# Editing a nanobody against dynein light chain roadblock-type 2

The target is dynein light chain roadblock-type 2 from Cyprinodon, or possibly one domain of it. The site spans its first helix, the following loop, several strands and part of a second helix. All structures and binding effects described here are computed predictions, not measurements.

Target sequence: MDGVEETLKRIESNASVAGTIVLNSEGVPIRSSFDSGTSSRYGREVSEITALARSAVRDLDPQNDLQLLCIRFNKREIIIGAENNCLLIVFKNLPE

Starting nanobody: QVQLVESGGGSAQPGGSLRLSCAVSGSNFRINSMGWFRQAPGKQRELVARIFSATGYINYADSVKGRFTISRDNGWNTVYLQSNSLKPEDSAVYYCNVVLQPGEGGPGDQYWGQGTQVTVSS

Predicted starting complex, target first:
Amino acid sequence: MDGVEETLKRIESNASVAGTIVLNSEGVPIRSSFDSGTSSRYGREVSEITALARSAVRDLDPQNDLQLLCIRFNKREIIIGAENNCLLIVFKNLPE
Amino acid sequence: QVQLVESGGGSAQPGGSLRLSCAVSGSNFRINSMGWFRQAPGKQRELVARIFSATGYINYADSVKGRFTISRDNGWNTVYLQSNSLKPEDSAVYYCNVVLQPGEGGPGDQYWGQGTQVTVSS
């Protein structure tokens, strides 16, 4: 809890970070810098993609689990970290 | 599209105070976050304070906690920085930053002001 808060503060201090979302193991936002509607929509979409990526990793090596997923597109980046049965999602606008 | 105009900068003595303002103008915008960053000569731009509209969460840099207070008007058209107990190391160009609410497909756009100089004499 406290370590997560300090990590989020550090991430959100970067001007390129538009916001963050923390999802629990059921894909429900439990902390977010966005409004509730945006958080739910982004959380559902990320949960679905992450579940597929996790399944692929486990099919390739059943003794491993997904740790990080990065989706980069057209001046935007979504970084998804898996830790302690939660997902930390960082949304970035990349003007540079 | 939005435009940002900072004001309130200037000179202060150590221990003094300044109040910075940033007026946000434009059409059809909704704020996700507002904040202040600063840049001293030869250094990288660093966070001073940032407030998120959906939650009211405020992130202060450790170096300004207890001395600076960020606030905003009810309509999110102006963000303020009350800078108390100023030190020479607070001397920098202060930039207003705004991130708009995300659109249907992604994170919202980011905007910067032109900057306002704060100089604290030694």

Numbering is sequential along each chain, not by an antibody scheme. Residues belong to the binder unless marked as the target's. Each variant is made from, and compared with, the best design so far, called the incumbent.

## Variant 1

The edits are N32→D, N59→S and G105→S. In CDR1, N32 hydrogen-bonds to the target's A18 backbone and lies against its F34. In CDR2, N59 touches target K9 and bonds to its backbone, while G105 in CDR3 has no stable partner.

Predicted affinity decreases sharply, and the starting design stays. The complex cannot be modelled reliably, so no single edit can be blamed.

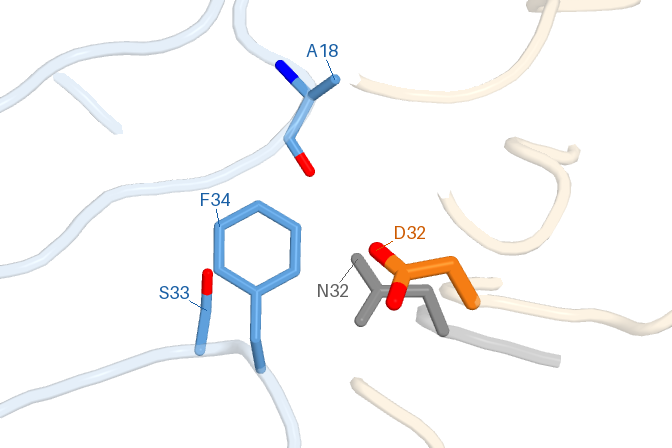
N32→D near target A18, S33 and F34, with the old side chain gray, the new one orange and target residues blue. Dashes in these pictures mark polar contacts in a single prediction; the discussion ignores those that don't recur across predictions.

## Variant 2

G106→Y replaces a CDR3 glycine whose backbone hydrogen-bonds to target Y42.

The prediction is essentially unchanged, and the edit is not kept. Tyrosine retains that bond, rests against target F73, R76, I78, F91 and K92, and bonds to the target backbone at E77 and K92. Why this extra contact brings no gain is unclear.

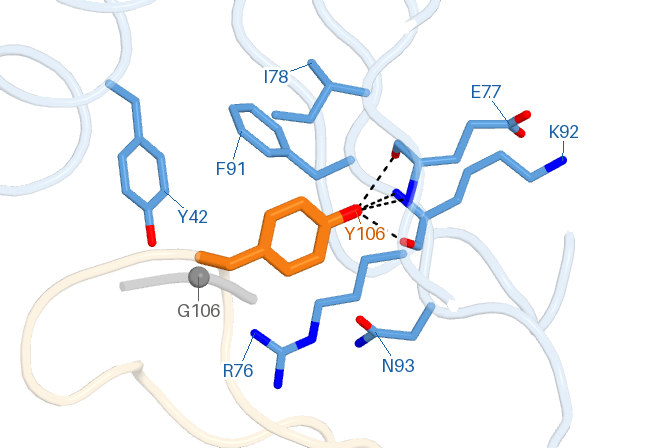
G106→Y among target Y42, R76, I78, F91 and K92.

## Variant 3

P102→F and Q110→M both alter CDR3. P102 lies against target F34, T38 and Y42, and Q110 hydrogen-bonds to the target's A15 backbone.

This variant comes out far ahead in the prediction and becomes the incumbent. F102 touches only target Y42, while M110 settles against target A18 and N93, bonding to the latter through its backbone. A flexible, nonpolar methionine plausibly suits the small alanine's surface, though the two edits cannot be separated.

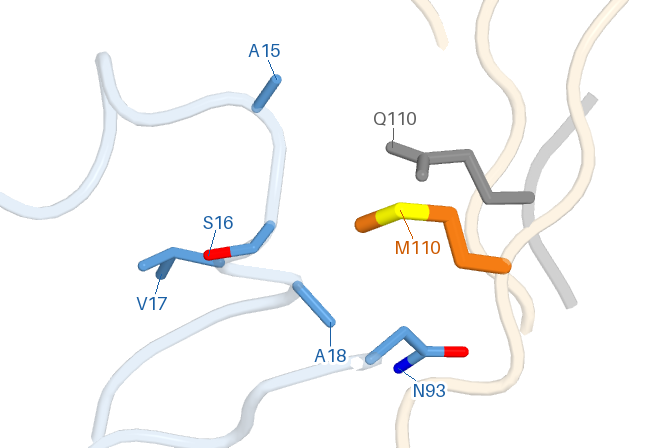
Q110→M beside target A15, A18 and N93.

## Variant 4

This variant combines Y57→R, P107→V and G108→Y. Y57 in CDR2 only grazes target K9 and E12. P107 contacts target Y42 and F91 and makes a backbone hydrogen bond to target R76, as G108 does to target N93.

Predicted affinity increases, and all three edits carry forward. R57 forms a salt bridge with target E12, which N59 now also engages, while V107 makes little contact. Y108 nestles among target A18, Y42, R76 and F91, with hydrogen bonds to target R76 and the K92 backbone. Either charge pairing or filling this aromatic-lined pocket could explain the gain.

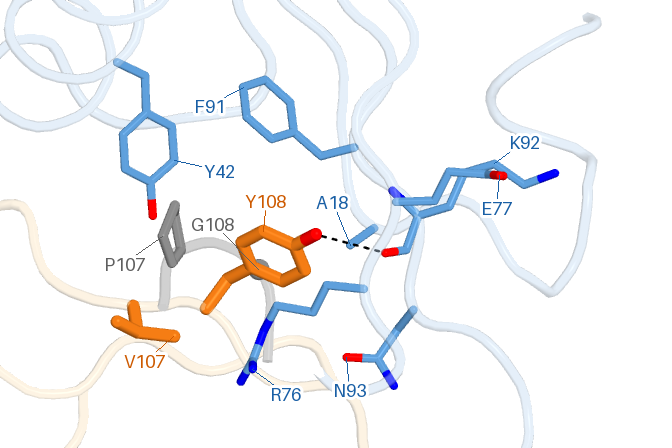
G108→Y and P107→V near target A18, Y42, R76, F91 and K92.

## Variant 5

G106→W and Y108→G move the large ring along CDR3. G106 offers target Y42 a backbone hydrogen bond, and Y108 occupies the pocket beside target F91.

The pair comes out far behind in the prediction and is dropped. W106 leans on target Y42 and I78, while G108 makes only a backbone bond to target N93. The tryptophan apparently cannot stand in for the tyrosine and may carry its own cost.

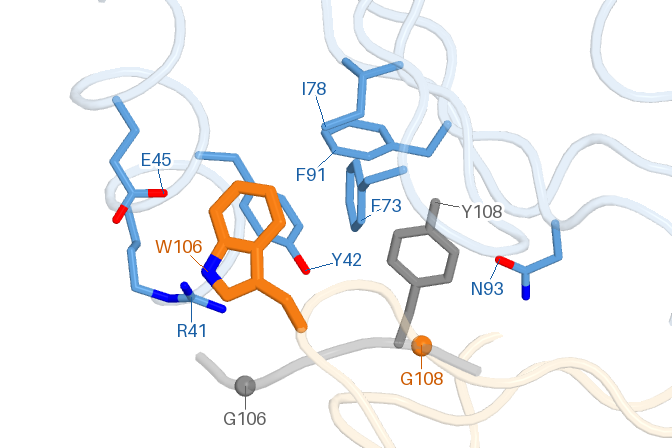
Y108→G and G106→W near target Y42, I78, F91 and N93.

## Variant 6

Y108→M replaces the ring that touches target A18, Y42, R76 and F91.

Predicted affinity holds about level, and the incumbent keeps its tyrosine. M108 touches only target F34. A flexible hydrophobic side chain seems tolerable here, although the contacts do not explain why losing so much costs so little.

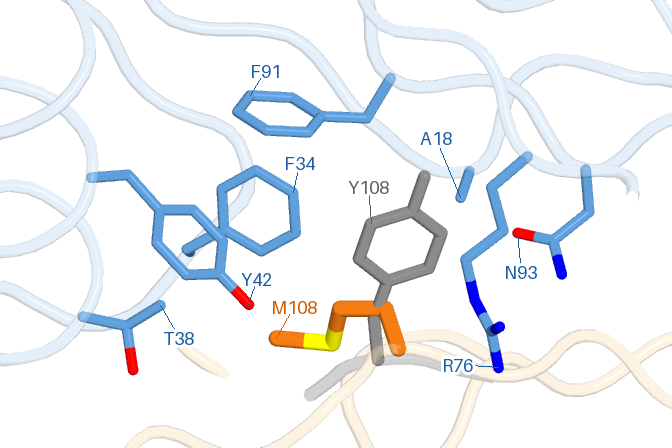
Y108→M near target A18, F34, Y42 and F91.

## Variant 7

S33→W in CDR1 accompanies V107→Q. Both old residues are peripheral, with S33 brushing target A18 and V107 brushing target Y42 and R76.

A large decrease in predicted affinity follows, and neither edit is kept. W33 presses on target E12, V17, A18, G19 and S33, while Q107 stays marginal. R50 loses its hydrogen bonds to the target backbone at V17 and A18, suggesting that the bulky indole displaces useful polar contacts.

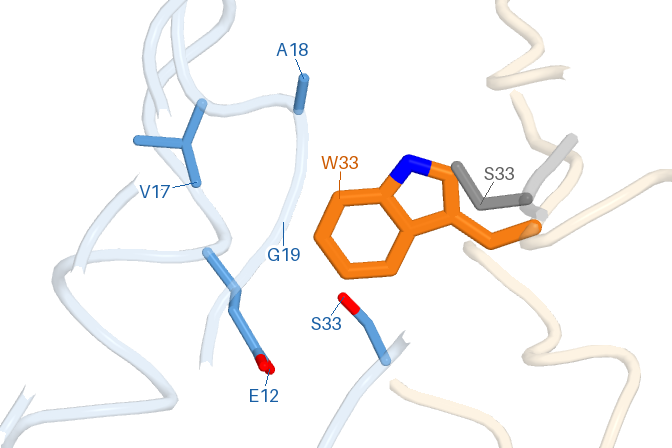
S33→W against target E12, V17, A18, G19 and S33.

## Variant 8

R30→P removes a CDR1 arginine that forms a salt bridge with target D35.

The variant comes out ahead in the prediction and becomes the incumbent. P30 has no lasting target contact, but N32 regains its bond to the target's A18 backbone, R45 meets target A15, and Q101 meets target F34. Q101 and G106 lose their bonds to target T38 and Y42, respectively. Proline may act indirectly by restricting the shape of CDR1.

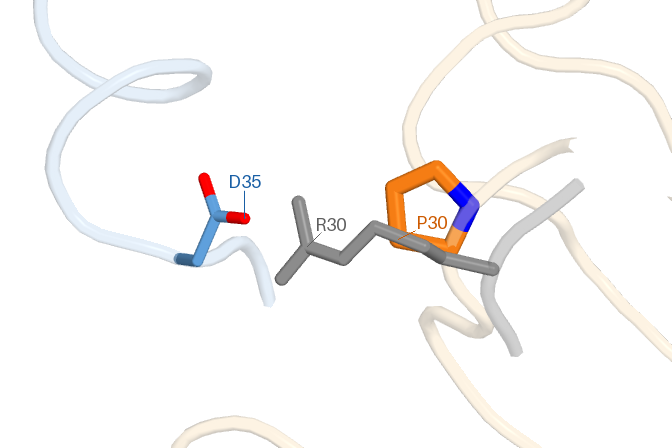
R30→P near target D35.

## Variant 9

Y108→G is now made alone. In this incumbent, Y108 contacts target A18, F34, Y42, R76, F91 and K92, and its hydrogen bonds include one to the target's K92 backbone.

Predicted affinity decreases, so tyrosine stays. G108 has only a backbone bond to target N93, and V107 shifts onto target F34 and T38. Having no side chain here probably leaves too much nonpolar surface uncovered.

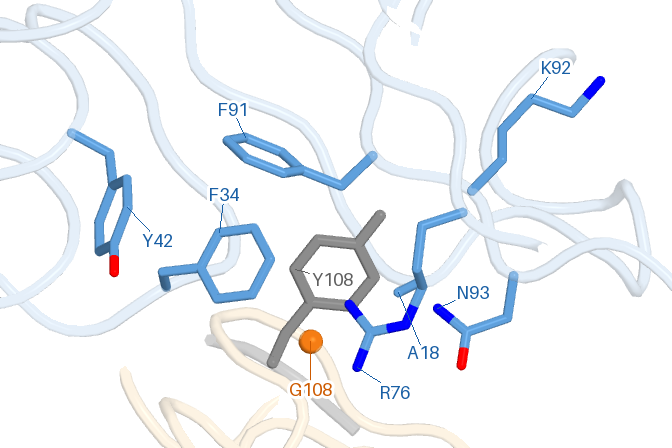
Y108→G among target A18, F34, Y42, R76, F91 and K92.

## Variant 10

G106→M adds a side chain to a residue whose backbone now hydrogen-bonds to target R41.

The edit comes out far behind in the prediction and is discarded. M106 lies on target Y42 and E45 without the backbone bond, and Q101 loses its contact with target F34 and its bond to the target's D35 backbone. Since tyrosine was tolerated before CDR3 changed, the need for glycine may be specific to the present loop.

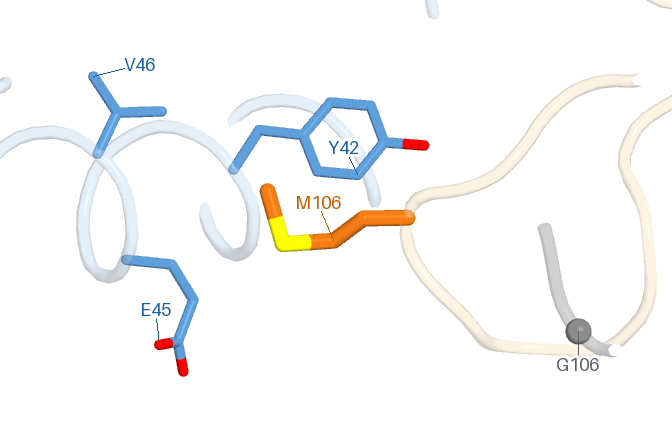
G106→M near target Y42, E45 and V46, with the old binder overlaid on the new pose.

## Variant 11

Y108→F removes only the hydroxyl from the tyrosine that fills the pocket and bonds to the target's K92 backbone.

Here predicted affinity decreases, leaving the incumbent in place. F108 still touches target A18, R76, F91 and K92 but loses that bond and the packing against target F34 and Y42. The hydroxyl may position the ring, although methionine managed without one in an earlier incumbent.

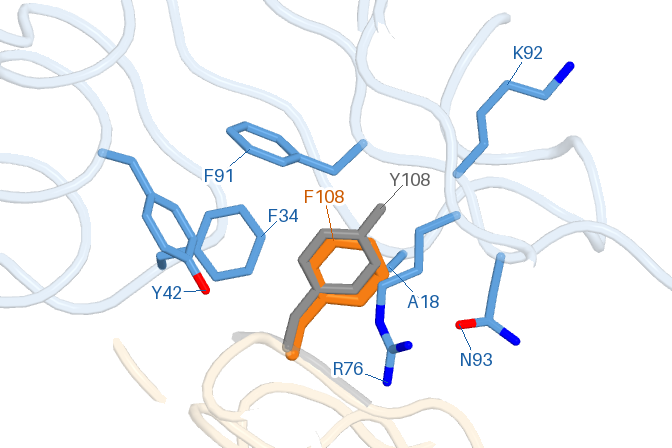
Y108→F among target A18, R76, F91 and K92.

## Variant 12

F52→M, N59→A and G106→L are made together. F52 in CDR2 rests on target E12 and S33, N59 hydrogen-bonds to target E12, and the G106 backbone bonds to target R41.

Predicted affinity decreases steeply, and none is retained. M52 touches only target S33, A59 loses contact, and L106 meets target Y42, I78 and F91. A weaker hold on target E12 and a disturbed CDR3 are both plausible causes.

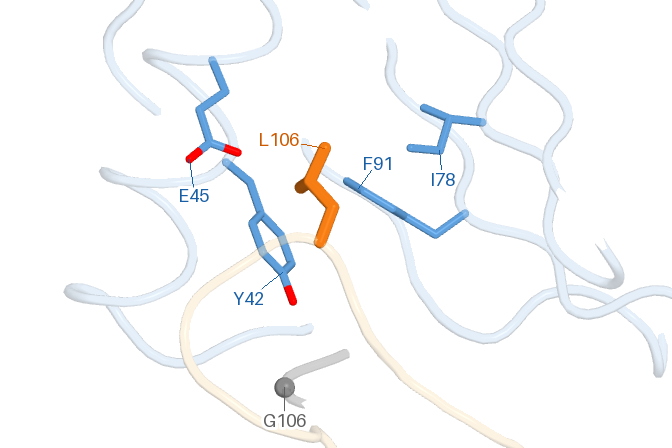
G106→L near target Y42, I78 and F91, with the old binder overlaid on the new pose.

## Variant 13

V99→A shortens a CDR3 residue that sits against target A18.

The incumbent stays, as this variant comes out far behind in the prediction. A99 no longer reaches the target, and R45 loses target A15. Valine's branched side chain probably seals a close hydrophobic fit and may also support the loop.

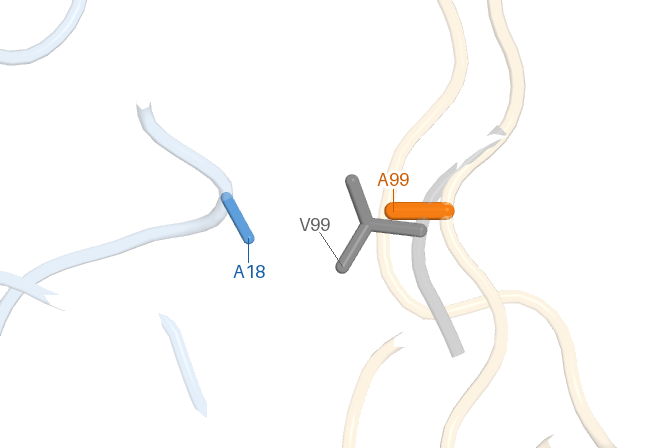
V99→A opposite target A18.

## Variant 14

The edits are P30→R, G106→F and M110→N. P30 has no stable partner, G106 bonds to target R41, and M110 lies against target A18 and N93.

Predicted affinity decreases greatly, and the set is dropped. R30 does not recover its salt bridge, F106 meets target Y42, F73, R76 and F91, and N110 bonds to the target's A15 backbone. Lost methionine packing or changes in either loop's shape could be responsible.

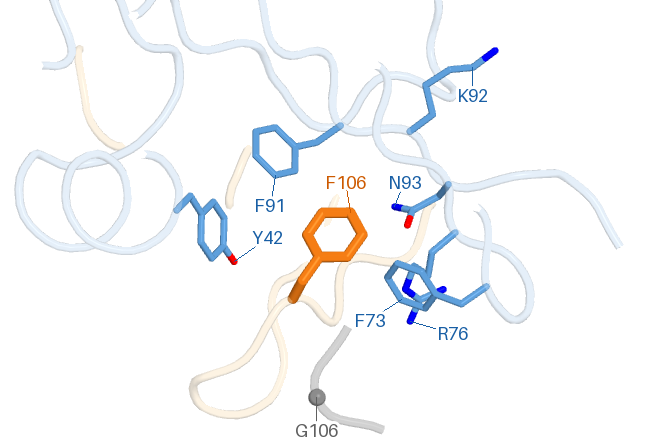
G106→F near target Y42, F73, R76 and F91, with the old binder overlaid on the new pose.

## Variant 15

S33→D, R57→L and M110→L span all three CDRs. S33 skims target A18, R57 pairs with target E12, and M110 covers target A18 and N93.

The combination comes out far behind in the prediction and is not kept. No dependable binding geometry emerges. Removing a positive charge and adding a negative one near target E12 may be unfavorable, but the cause is unresolved.

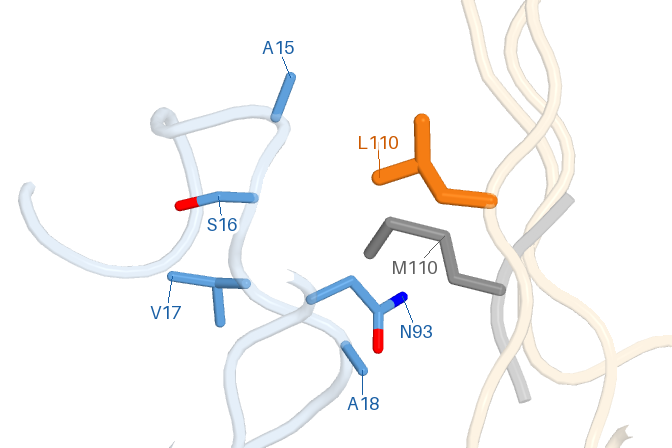
M110→L near target A15, A18 and N93.

## Variant 16

N59→G removes the amide that hydrogen-bonds to target E12.

The decrease in predicted affinity is large, so asparagine stays. G59 makes no stable contact, and N32 and Q101 also lose hydrogen bonds. The amide may help seat the whole binder, consistent with the losses in variants carrying serine or alanine here.

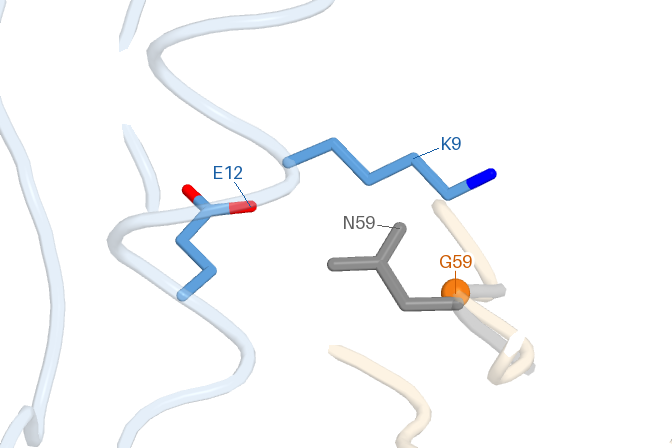
N59→G near target K9 and E12.

## What the predictions favor

The best design is variant 8, which comes out far ahead of the start in the prediction and has a confidently modelled interface. It carries R30→P, Y57→R, P102→F, P107→V, G108→Y and Q110→M.

Final sequence: QVQLVESGGGSAQPGGSLRLSCAVSGSNFPINSMGWFRQAPGKQRELVARIFSATGRINYADSVKGRFTISRDNGWNTVYLQSNSLKPEDSAVYYCNVVLQFGEGGVYDMYWGQGTQVTVSS

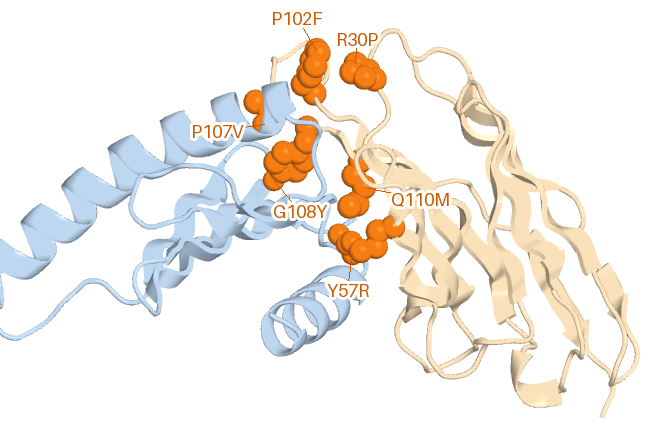
The final complex, with the target pale blue, the binder pale orange and side chains changed from the start shown as orange spheres.

Around target E12, the predictions favor polar and positive partners: an amide at 59, arginine at 57, and R50 bonding to the target backbone. Against target A18, they favor nonpolar packing from valine at 99 and probably methionine at 110. R57, M110, F102 and V107 arrive only alongside other edits, so their individual value is uncertain.

The pocket lined by target F34, Y42, R76 and F91 suits tyrosine at 108, which is predicted to beat glycine and phenylalanine, although methionine matches it in an earlier design. Proline at 30 and glycine at 106 appear to serve loop shape.

The predictions argue against shortening residues 59 or 99, adding bulk at 106 in the final loop and, less certainly, placing tryptophan or aspartate at 33. Extra contacts seem to count for little when they displace those already seating the binder.